Computed effects of paired replacements in a helical minibinder for a DUF4065 domain-containing protein

The target is a DUF4065 domain-containing protein from Bacillota, and the chain shown may be one domain of it. The binder is a minibinder of 86 residues. Residues are written in one-letter code with their position, and each is assigned to target or binder where it appears.

Target sequence: MTYLEKNSIIIKQICENESELGKKKLQKFMYLIERKGVNLGLNYSIHYFGPYSSKLDNTMHILESDDKIVINTSRITHTIHLGEEPIEGNLEDNEQEAVNFVLSKFKDKSAYDLEAITTLDYVATEMLNGEGSDEQIIDKVKQIKGTKFTKEHLESNLKLLKQLEYV

Starting binder sequence: MKRLTRKEKYERFERERREYIILQLQQFISDYKQFAKNNGFKDDENLKELLLREFENKFDADEDDEEEFEEMKQIFIELLKKELKQ

Structure prediction before any mutation:
Amino acid sequence: MTYLEKNSIIIKQICENESELGKKKLQKFMYLIERKGVNLGLNYSIHYFGPYSSKLDNTMHILESDDKIVINTSRITHTIHLGEEPIEGNLEDNEQEAVNFVLSKFKDKSAYDLEAITTLDYVATEMLNGEGSDEQIIDKVKQIKGTKFTKEHLESNLKLLKQLEYV
Amino acid sequence: MKRLTRKEKYERFERERREYIILQLQQFISDYKQFAKNNGFKDDENLKELLLREFENKFDADEDDEEEFEEMKQIFIELLKKELKQ
Repeated sequence: MTYLEKNSIIIKQICENESELGKKKLQKFMYLIERKGVNLGLNYSIHYFGPYSSKLDNTMHILESDDKIVINTSRITHTIHLGEEPIEGNLEDNEQEAVNFVLSKFKDKSAYDLEAITTLDYVATEMLNGEGSDEQIIDKVKQIKGTKFTKEHLESNLKLLKQLEYV
Repeated sequence: MKRLTRKEKYERFERERREYIILQLQQFISDYKQFAKNNGFKDDENLKELLLREFENKFDADEDDEEEFEEMKQIFIELLKKELKQ
């Protein structure tokens, strides 16, 4: 199964789970799924709004040109909806389990919360190589994001990430 | 390590965040200028408009992030003036 096929199936499932899915929120869900062990080939890097994948953005354009999704750009938040052409196929059982885990655990998180969560995870794993203390992780996130997130909010979400075995 | 006041920590973090934004946007401009050079586009007003469009396509925001997005956009506009000699 190609990366395009696998990513497409997952985007469909996220769209079915979210009543109003923004492109920014999709980036964060896909990040968390890849980190849970699904190889999506997304090659995330850290950007202004947290981890970002240009490959996911390209995938969305392909799906839109194929009428498999519709991207509503009428507002500052671009929302993603399933289009008229079906997205078909099935994930491997372990991949489906990871998707279900992420969607169930992060379903009610705002884009604001997901930015904090994914930035903390990226700093802990990619920047500090799993060797950082909580304080080092939080300080690094504050260096990137300034005062957007309070220390208490970051501590709470870092605790959540540990409970979910990301960090 | 020097112990910073709560106000000094706040100011440090805001300064570092702005520097990080500037570095990210400078890299974005540099990458796009290289793309433009490879494809025969010149440093002129048309390139500035293309860069603004590419910025808006790449950096969408949620409505909760509107103020932050506008800040980033203004920083980008100022960097474009410096990088394209406008």

The target site considered here combines helical and loop surfaces. Its helices contribute K23, K24, Q27, D57, A111, Y112, E115, D139, K142, Q143, I144 and K145, and its loops I46, H47, Y48, F49, Y52, R75, I76, T77, H78, G146, T147 and K148. It is thus rich in lysine, with aromatic and aliphatic side chains and exposed loop backbone between the charges. Both the structures and the effects described below were computed, not measured by experiment. The starting binder had no reliably modelled placement on the target. In each round, replacements were made in the best design so far, called the reference, which was at first the starting design.

Round 1 tested Q24R + E66D, at binder positions on helix 1 and helix 3. The Q24R + E66D variant, set against the reference, was predicted to be a weaker binder of the target, and the reference was kept. Q24R exchanges a neutral side chain for a positive one, and E66D shortens an acidic one. Neither design had a dependable placement, so contacts cannot explain the result.

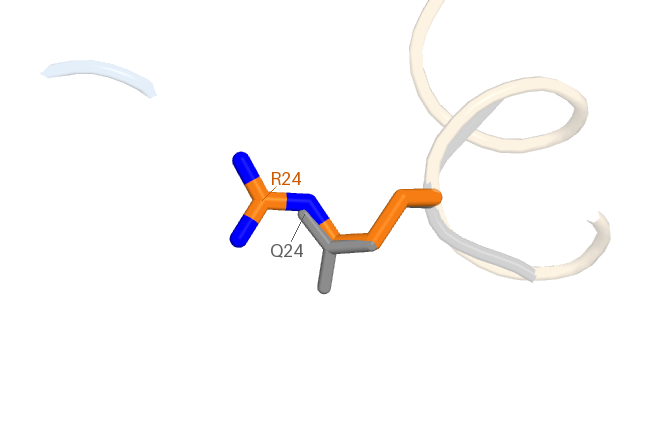
Close-up of Q24R, with the old side chain in gray and the new one in orange; target residues are blue in these views, but none is close enough to be drawn here. The close-ups each come from a single predicted structure, whose polar contacts are dashed; the text counts only contacts that most of the models share.

Round 2 tested E63A + E66P, in the loop before helix 3 and near the start of that helix. In simulations of the complex, the E63A + E66P variant was predicted to bind less favorably than the reference, which stayed unchanged. Both replacements remove an acidic group. Proline often disturbs helices, though less so in their first turn, so its part here is uncertain. Again there was no trustworthy placement from which to read a cause.

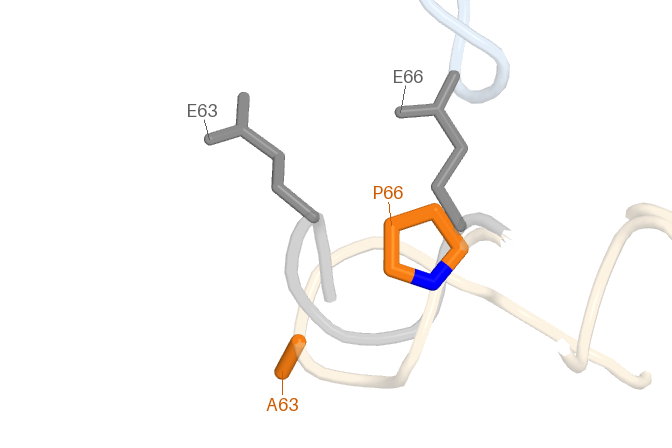
Close-up of E63A + E66P, with no target residue close enough to be drawn.

Round 3 tested D65I + E68D, at the end of the same loop and on helix 3. With D65I + E68D in place, binding to the target was predicted to be weaker than for the reference, which was retained. D65I replaces a charged side chain with a greasy one, whereas E68D keeps the charge on a shorter side chain. The models offered no reliable contacts to separate the two effects.

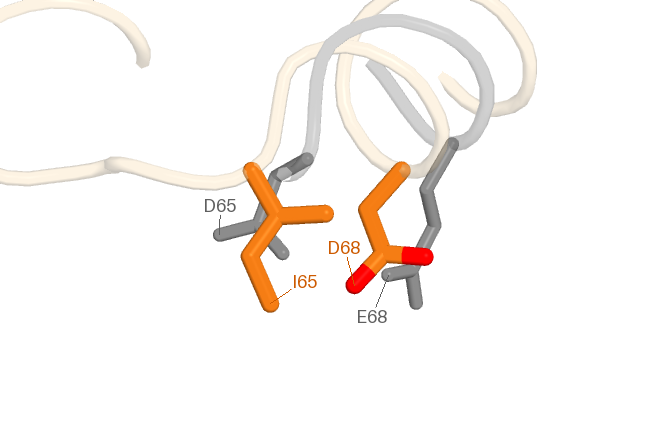
Close-up of D65I + E68D, with no target residue close enough to be drawn.

Round 4 tested F13Y on helix 1 with K58Q on helix 2. The F13Y + K58Q variant, set against the reference, was predicted to be a far stronger binder of the target, and it became the new reference. The complex now had a confidently modelled placement. Binder Y13 hydrogen-bonded to target D139 and lay against K142 and G146, while binder Q58 rested on target Y52. The hydroxyl that tyrosine adds to phenylalanine probably helped by satisfying D139, although the round does not separate the two replacements.

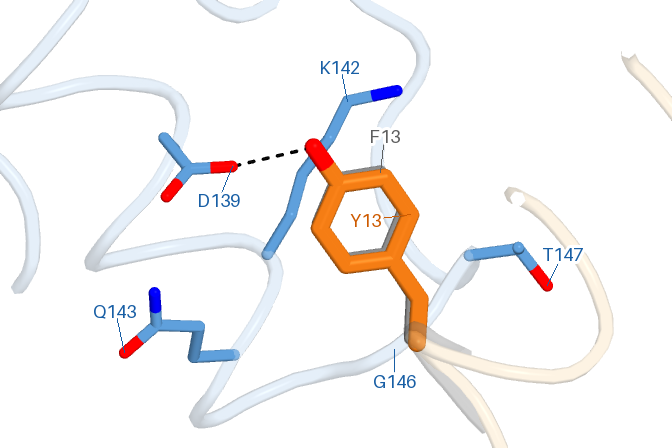
Close-up of F13Y with target residues D139, K142, Q143, G146 and T147.

Round 5 tested E14Q on helix 1 with D60N in the loop before helix 3. In simulations of the complex, the E14Q + D60N variant was predicted to bind far less favorably than the reference, which was kept. In the reference, binder E14 hydrogen-bonded to target T147, including its backbone, and binder D60 touched K24 and Y52 while sitting near the like-charged D57. The variant had no reliable placement. Both replacements remove a negative charge, which may matter beside so many lysines, but which one did the harm is unresolved.

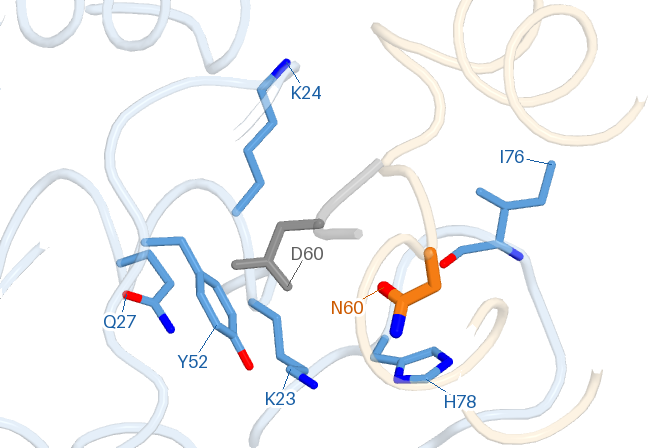
Close-up of D60N, laid onto the earlier design's pose, with target residues K23, K24, Q27, Y52, I76 and H78.

Round 6 tested Y20I on helix 1 with Q58V on helix 2. With Y20I + Q58V in place, binding to the target was predicted to be far weaker than for the reference, which did not change. Binder Y20 had lain against target Y48 and I144, and Q58 against Y52; the variant lost its dependable placement. Isoleucine is greasy but lacks the flat ring of tyrosine, a plausible reason for the loss at position 20. The contribution of Q58V remains open.

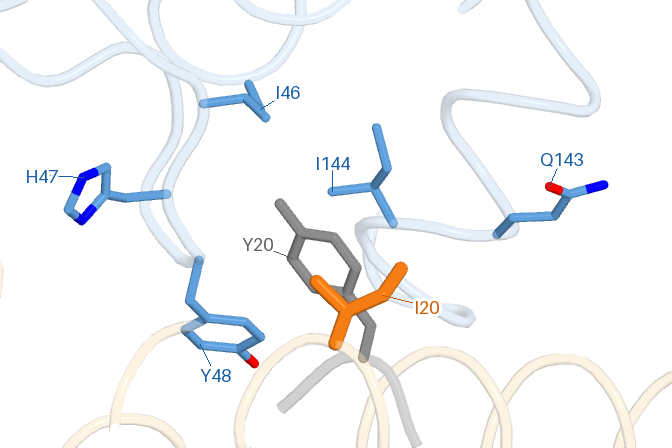
Close-up of Y20I with target residues I46, H47, Y48, Q143 and I144.

Round 7 tested Q24E on helix 1 with E68R on helix 3. The Q24E + E68R variant, set against the reference, was predicted to be a weaker binder of the target, so the reference stood. Binder Q24 had hydrogen-bonded to the backbone of target I46 and Y48; E24 only grazed I46 and H47. Binder E68 had formed salt bridges with K145 and K148, whereas R68 kept its contacts with Y48, F49 and K148 but set like charges together at K148. That charge reversal likely contributed. Binder D60 also moved from Y52 to H78.

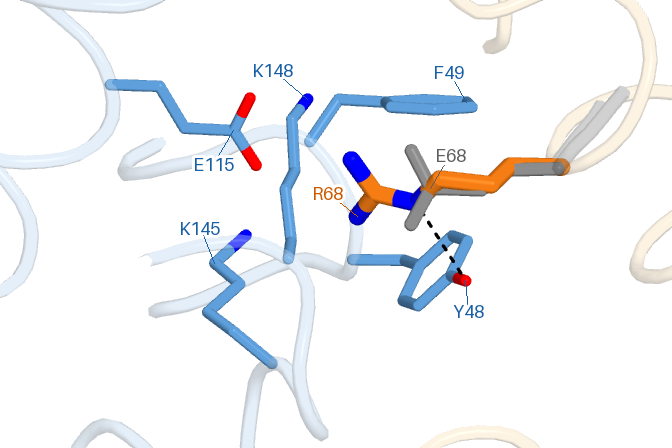
Close-up of E68R with target residues Y48, F49, E115, K145 and K148.

Round 8 tested R17W on helix 1 with D62E in the loop before helix 3. In simulations of the complex, the R17W + D62E variant was predicted to bind far less favorably than the reference, which was kept. Binder R17 had hydrogen-bonded to target Y48, lain along I144, K145 and G146, and shared a backbone hydrogen bond with Q143. Binder D62 had rested on T77. No reliable placement survived. Tryptophan is bulkier and lacks arginine's charge and most of its hydrogen-bonding capacity, so it may suit this spot poorly.

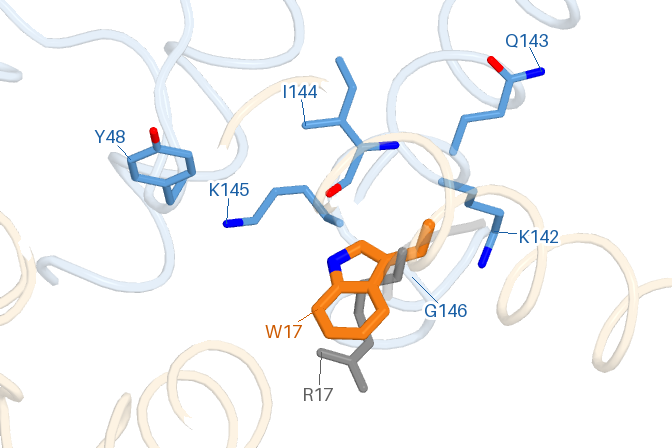
Close-up of R17W with target residues Y48, K142, Q143, I144, K145 and G146.

Round 9 tested Q58Y on helix 2 with F69E on helix 3. With Q58Y + F69E in place, binding to the target was predicted to be far weaker than for the reference, which was retained. Binder Q58 had touched target Y52, and F69 had made only marginal contact with F49 and I76. The variant had no trustworthy placement. Putting a charge at position 69, beside greasy target residues, is a likely cost, but the larger Y58 could also have contributed.

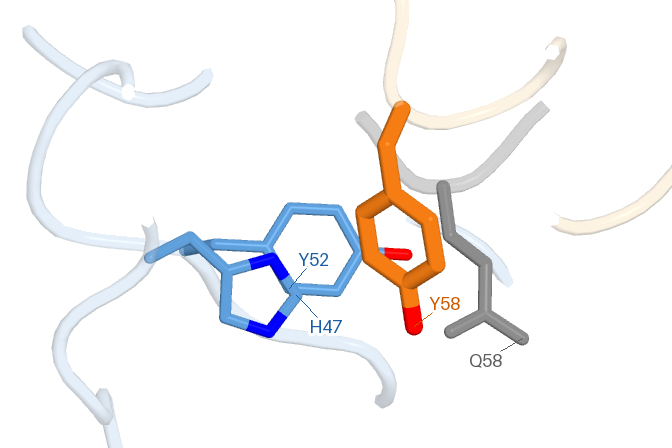
Close-up of Q58Y, laid onto the earlier design's pose, with target residues H47 and Y52.

Round 10 tested Y13F on helix 1 with E68D on helix 3. The Y13F + E68D variant, set against the reference, was predicted to be a far weaker binder of the target, and the reference was unchanged. Y13F removes the hydroxyl needed for the hydrogen bond to target D139. E68D keeps the negative charge but shortens the side chain that had bridged to K145 and K148. The reliable placement was lost, perhaps because both anchors were weakened, though their shares cannot be told apart.

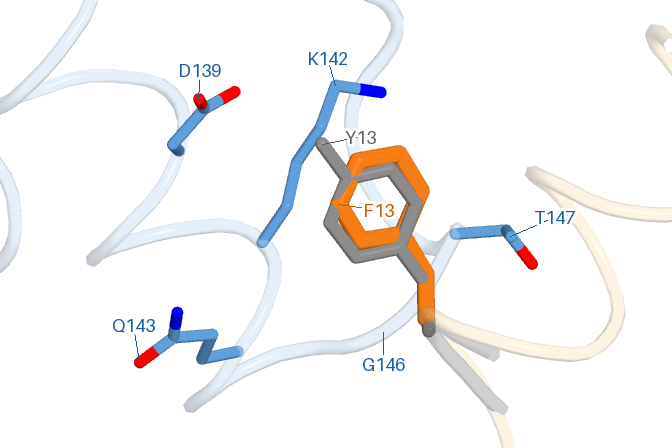
Close-up of Y13F with target residues D139, K142, Q143, G146 and T147.

Round 11 tested I21M on helix 1 with D62N in the loop before helix 3. In simulations of the complex, the I21M + D62N variant was predicted to bind more favorably than the reference and replaced it. Binder M21 rested on target Y48 as I21 had, and N62 touched K24 as well as T77. Against this, binder Q24 lost its hydrogen bond to the Y48 backbone, and binder N57 lost its hydrogen bonds to K23. The contacts therefore do not clearly account for the gain.

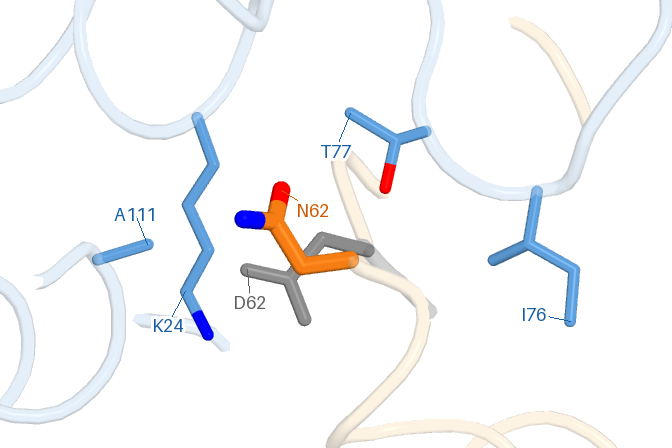
Close-up of D62N with target residues K24, I76, T77 and A111.

Round 12 tested E16Q + Y20F, both on helix 1. With E16Q + Y20F in place, binding to the target was predicted to be stronger than for the reference, and the variant was carried forward. Binder Q16 stayed against target Q143, as E16 had been. Binder F20 kept Y48 and I144 and also reached I46 and H47, while Q24 regained its hydrogen bond to the Y48 backbone. A ring without a polar hydroxyl plausibly suits this patch of mostly aromatic and aliphatic side chains, though E16Q may have shared in the gain.

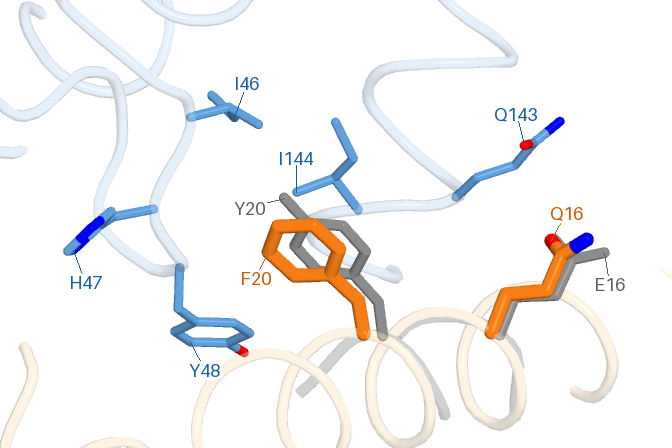
Close-up of Y20F + E16Q with target residues I46, H47, Y48, Q143 and I144.

Round 13 tested Q24D on helix 1 with F59Y in the loop before helix 3. The Q24D + F59Y variant, set against the reference, was predicted to be a weaker binder of the target, and the reference was kept. Binder D24 held the backbone of target Y48 but lost that of I46, as might be expected of a shorter side chain. Binder Y59 gained a backbone hydrogen bond to H78. The binder also shifted, and E14 lost its hydrogen bonds to T147, so the fall cannot be pinned on one position.

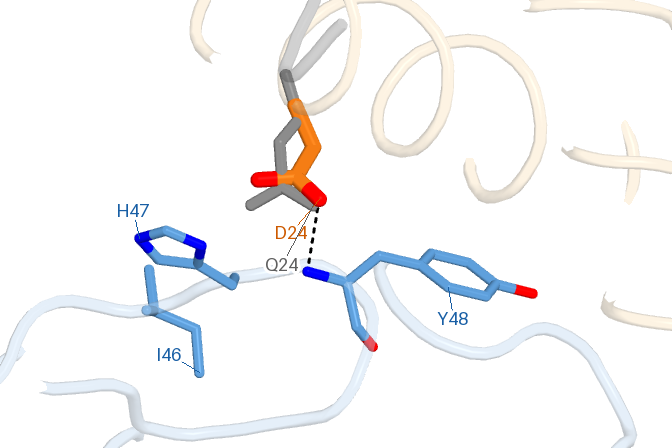
Close-up of Q24D with target residues I46, H47 and Y48.

Round 14 tested Q24D again, now with E63M in the loop before helix 3. In simulations of the complex, the Q24D + E63M variant was predicted to bind less favorably than the reference, which stood. Binder D24 again lost the I46 backbone. Binder E63 had formed a salt bridge with target R75 and hydrogen bonds to the backbone of I76 and T77; M63 only lay against R75, keeping the hydrogen bond from its own backbone to T77. Methionine has no charge to pair with R75, a likely part of the loss.

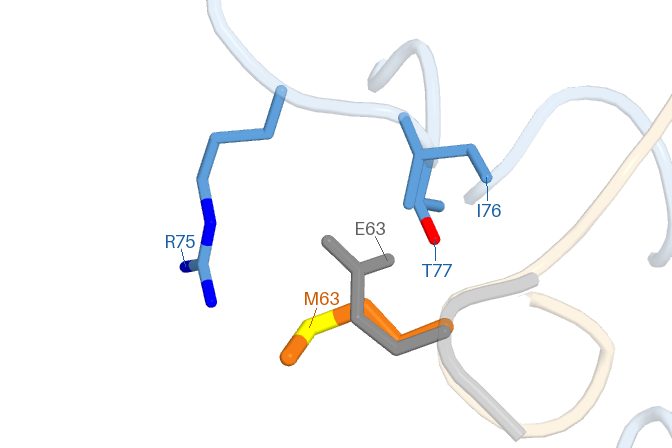
Close-up of E63M with target residues R75, I76 and T77.

Round 15 tested F20S + Q24I, both on helix 1. With F20S + Q24I in place, binding to the target was predicted to be far weaker than for the reference, which was retained. Binder S20 exchanged the contacts of F20 with target I46, H47, Y48 and I144 for one hydrogen bond to the Q143 backbone. Binder I24 kept only H47 and, having no polar group, lost both backbone hydrogen bonds. The loss of the ring at position 20 probably weighed heavily, but the two effects were not separated.

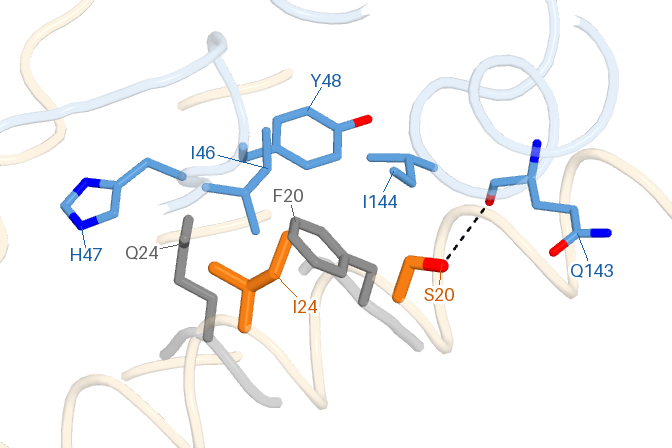
Close-up of F20S + Q24I with target residues I46, H47, Y48, Q143 and I144.

Round 16 tested F35E on helix 1 with E63M in the loop before helix 3. The F35E + E63M variant, set against the reference, was predicted to be a far weaker binder of the target, and the reference was kept. Binder M63 gave up R75, I76 and T77 and lay against target F49 instead, as the whole binder shifted. Position 35 had no steady target contact before or after. A charge in place of its phenylalanine may have disturbed the binder itself, but the contacts cannot show this.

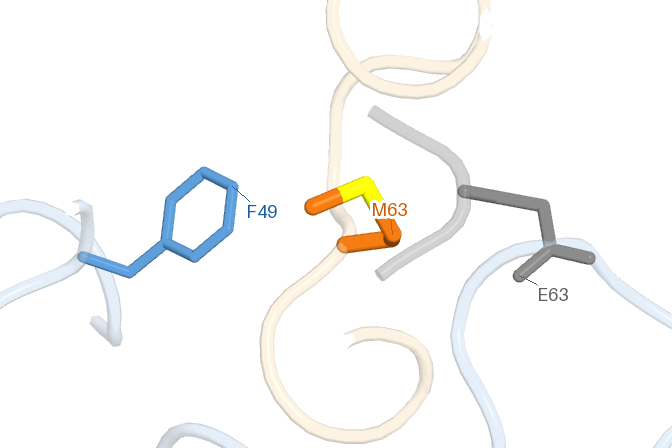
Close-up of E63M, with the old binder laid onto the new pose, and target residue F49.

The best design overall was therefore the one from round 12, which carries F13Y, E16Q, Y20F, I21M, K58Q and D62N. It was predicted to bind far more strongly than the starting design, with a confidently modelled interface.

Final binder sequence: MKRLTRKEKYERYERQRREFMILQLQQFISDYKQFAKNNGFKDDENLKELLLREFENQFDANEDDEEEFEEMKQIFIELLKKELKQ

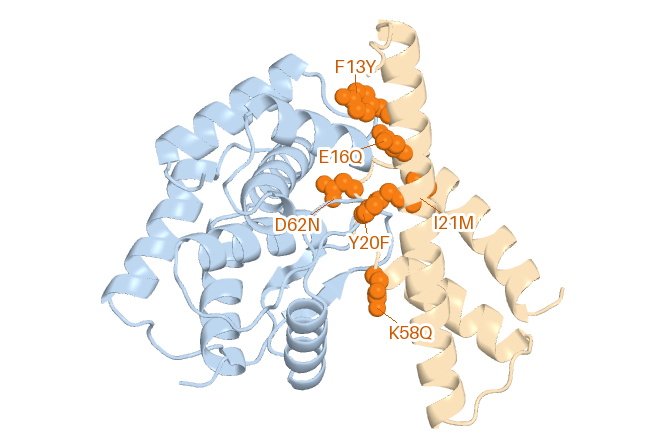
The whole final complex, with the target in pale blue, the binder in pale orange and the side chains that differ from the start as orange spheres.

The predictions favor a binder whose helix 1 carries much of the interface. Position 13 appears to want tyrosine, which can both contact the helix bearing D139 and K142 and hydrogen-bond to D139; phenylalanine was the weaker choice in both comparisons, each made alongside a second replacement. Position 20 wants an aromatic ring over I46, H47, Y48 and I144. Phenylalanine was in the best design, while isoleucine and serine appeared in much weaker ones. Position 24 is best left as glutamine, long and neutral enough to reach the backbone of I46 and Y48; arginine, glutamate, aspartate and isoleucine all occurred in weaker variants. Glutamate at 14, facing T147, and arginine at 17, facing Y48 and Q143, also merit keeping, though each was tested only once and in company.

Around helix 3, the predictions favor acidic side chains matched to the target's positive charges: glutamate at 63 for R75, aspartate at 65 for K24 and K148, and glutamate at 68 for K145 and K148. Arginine at 68 is best avoided, and even aspartate there accompanied weaker predictions. Position 69 should probably stay greasy, near F49. More negative charge is not always better, since neutral glutamine at 16 and asparagine at 62 both arrived with improvements. Those gains, like those with methionine at 21 and glutamine at 58, came in pairs, so the value of each replacement alone remains unsettled.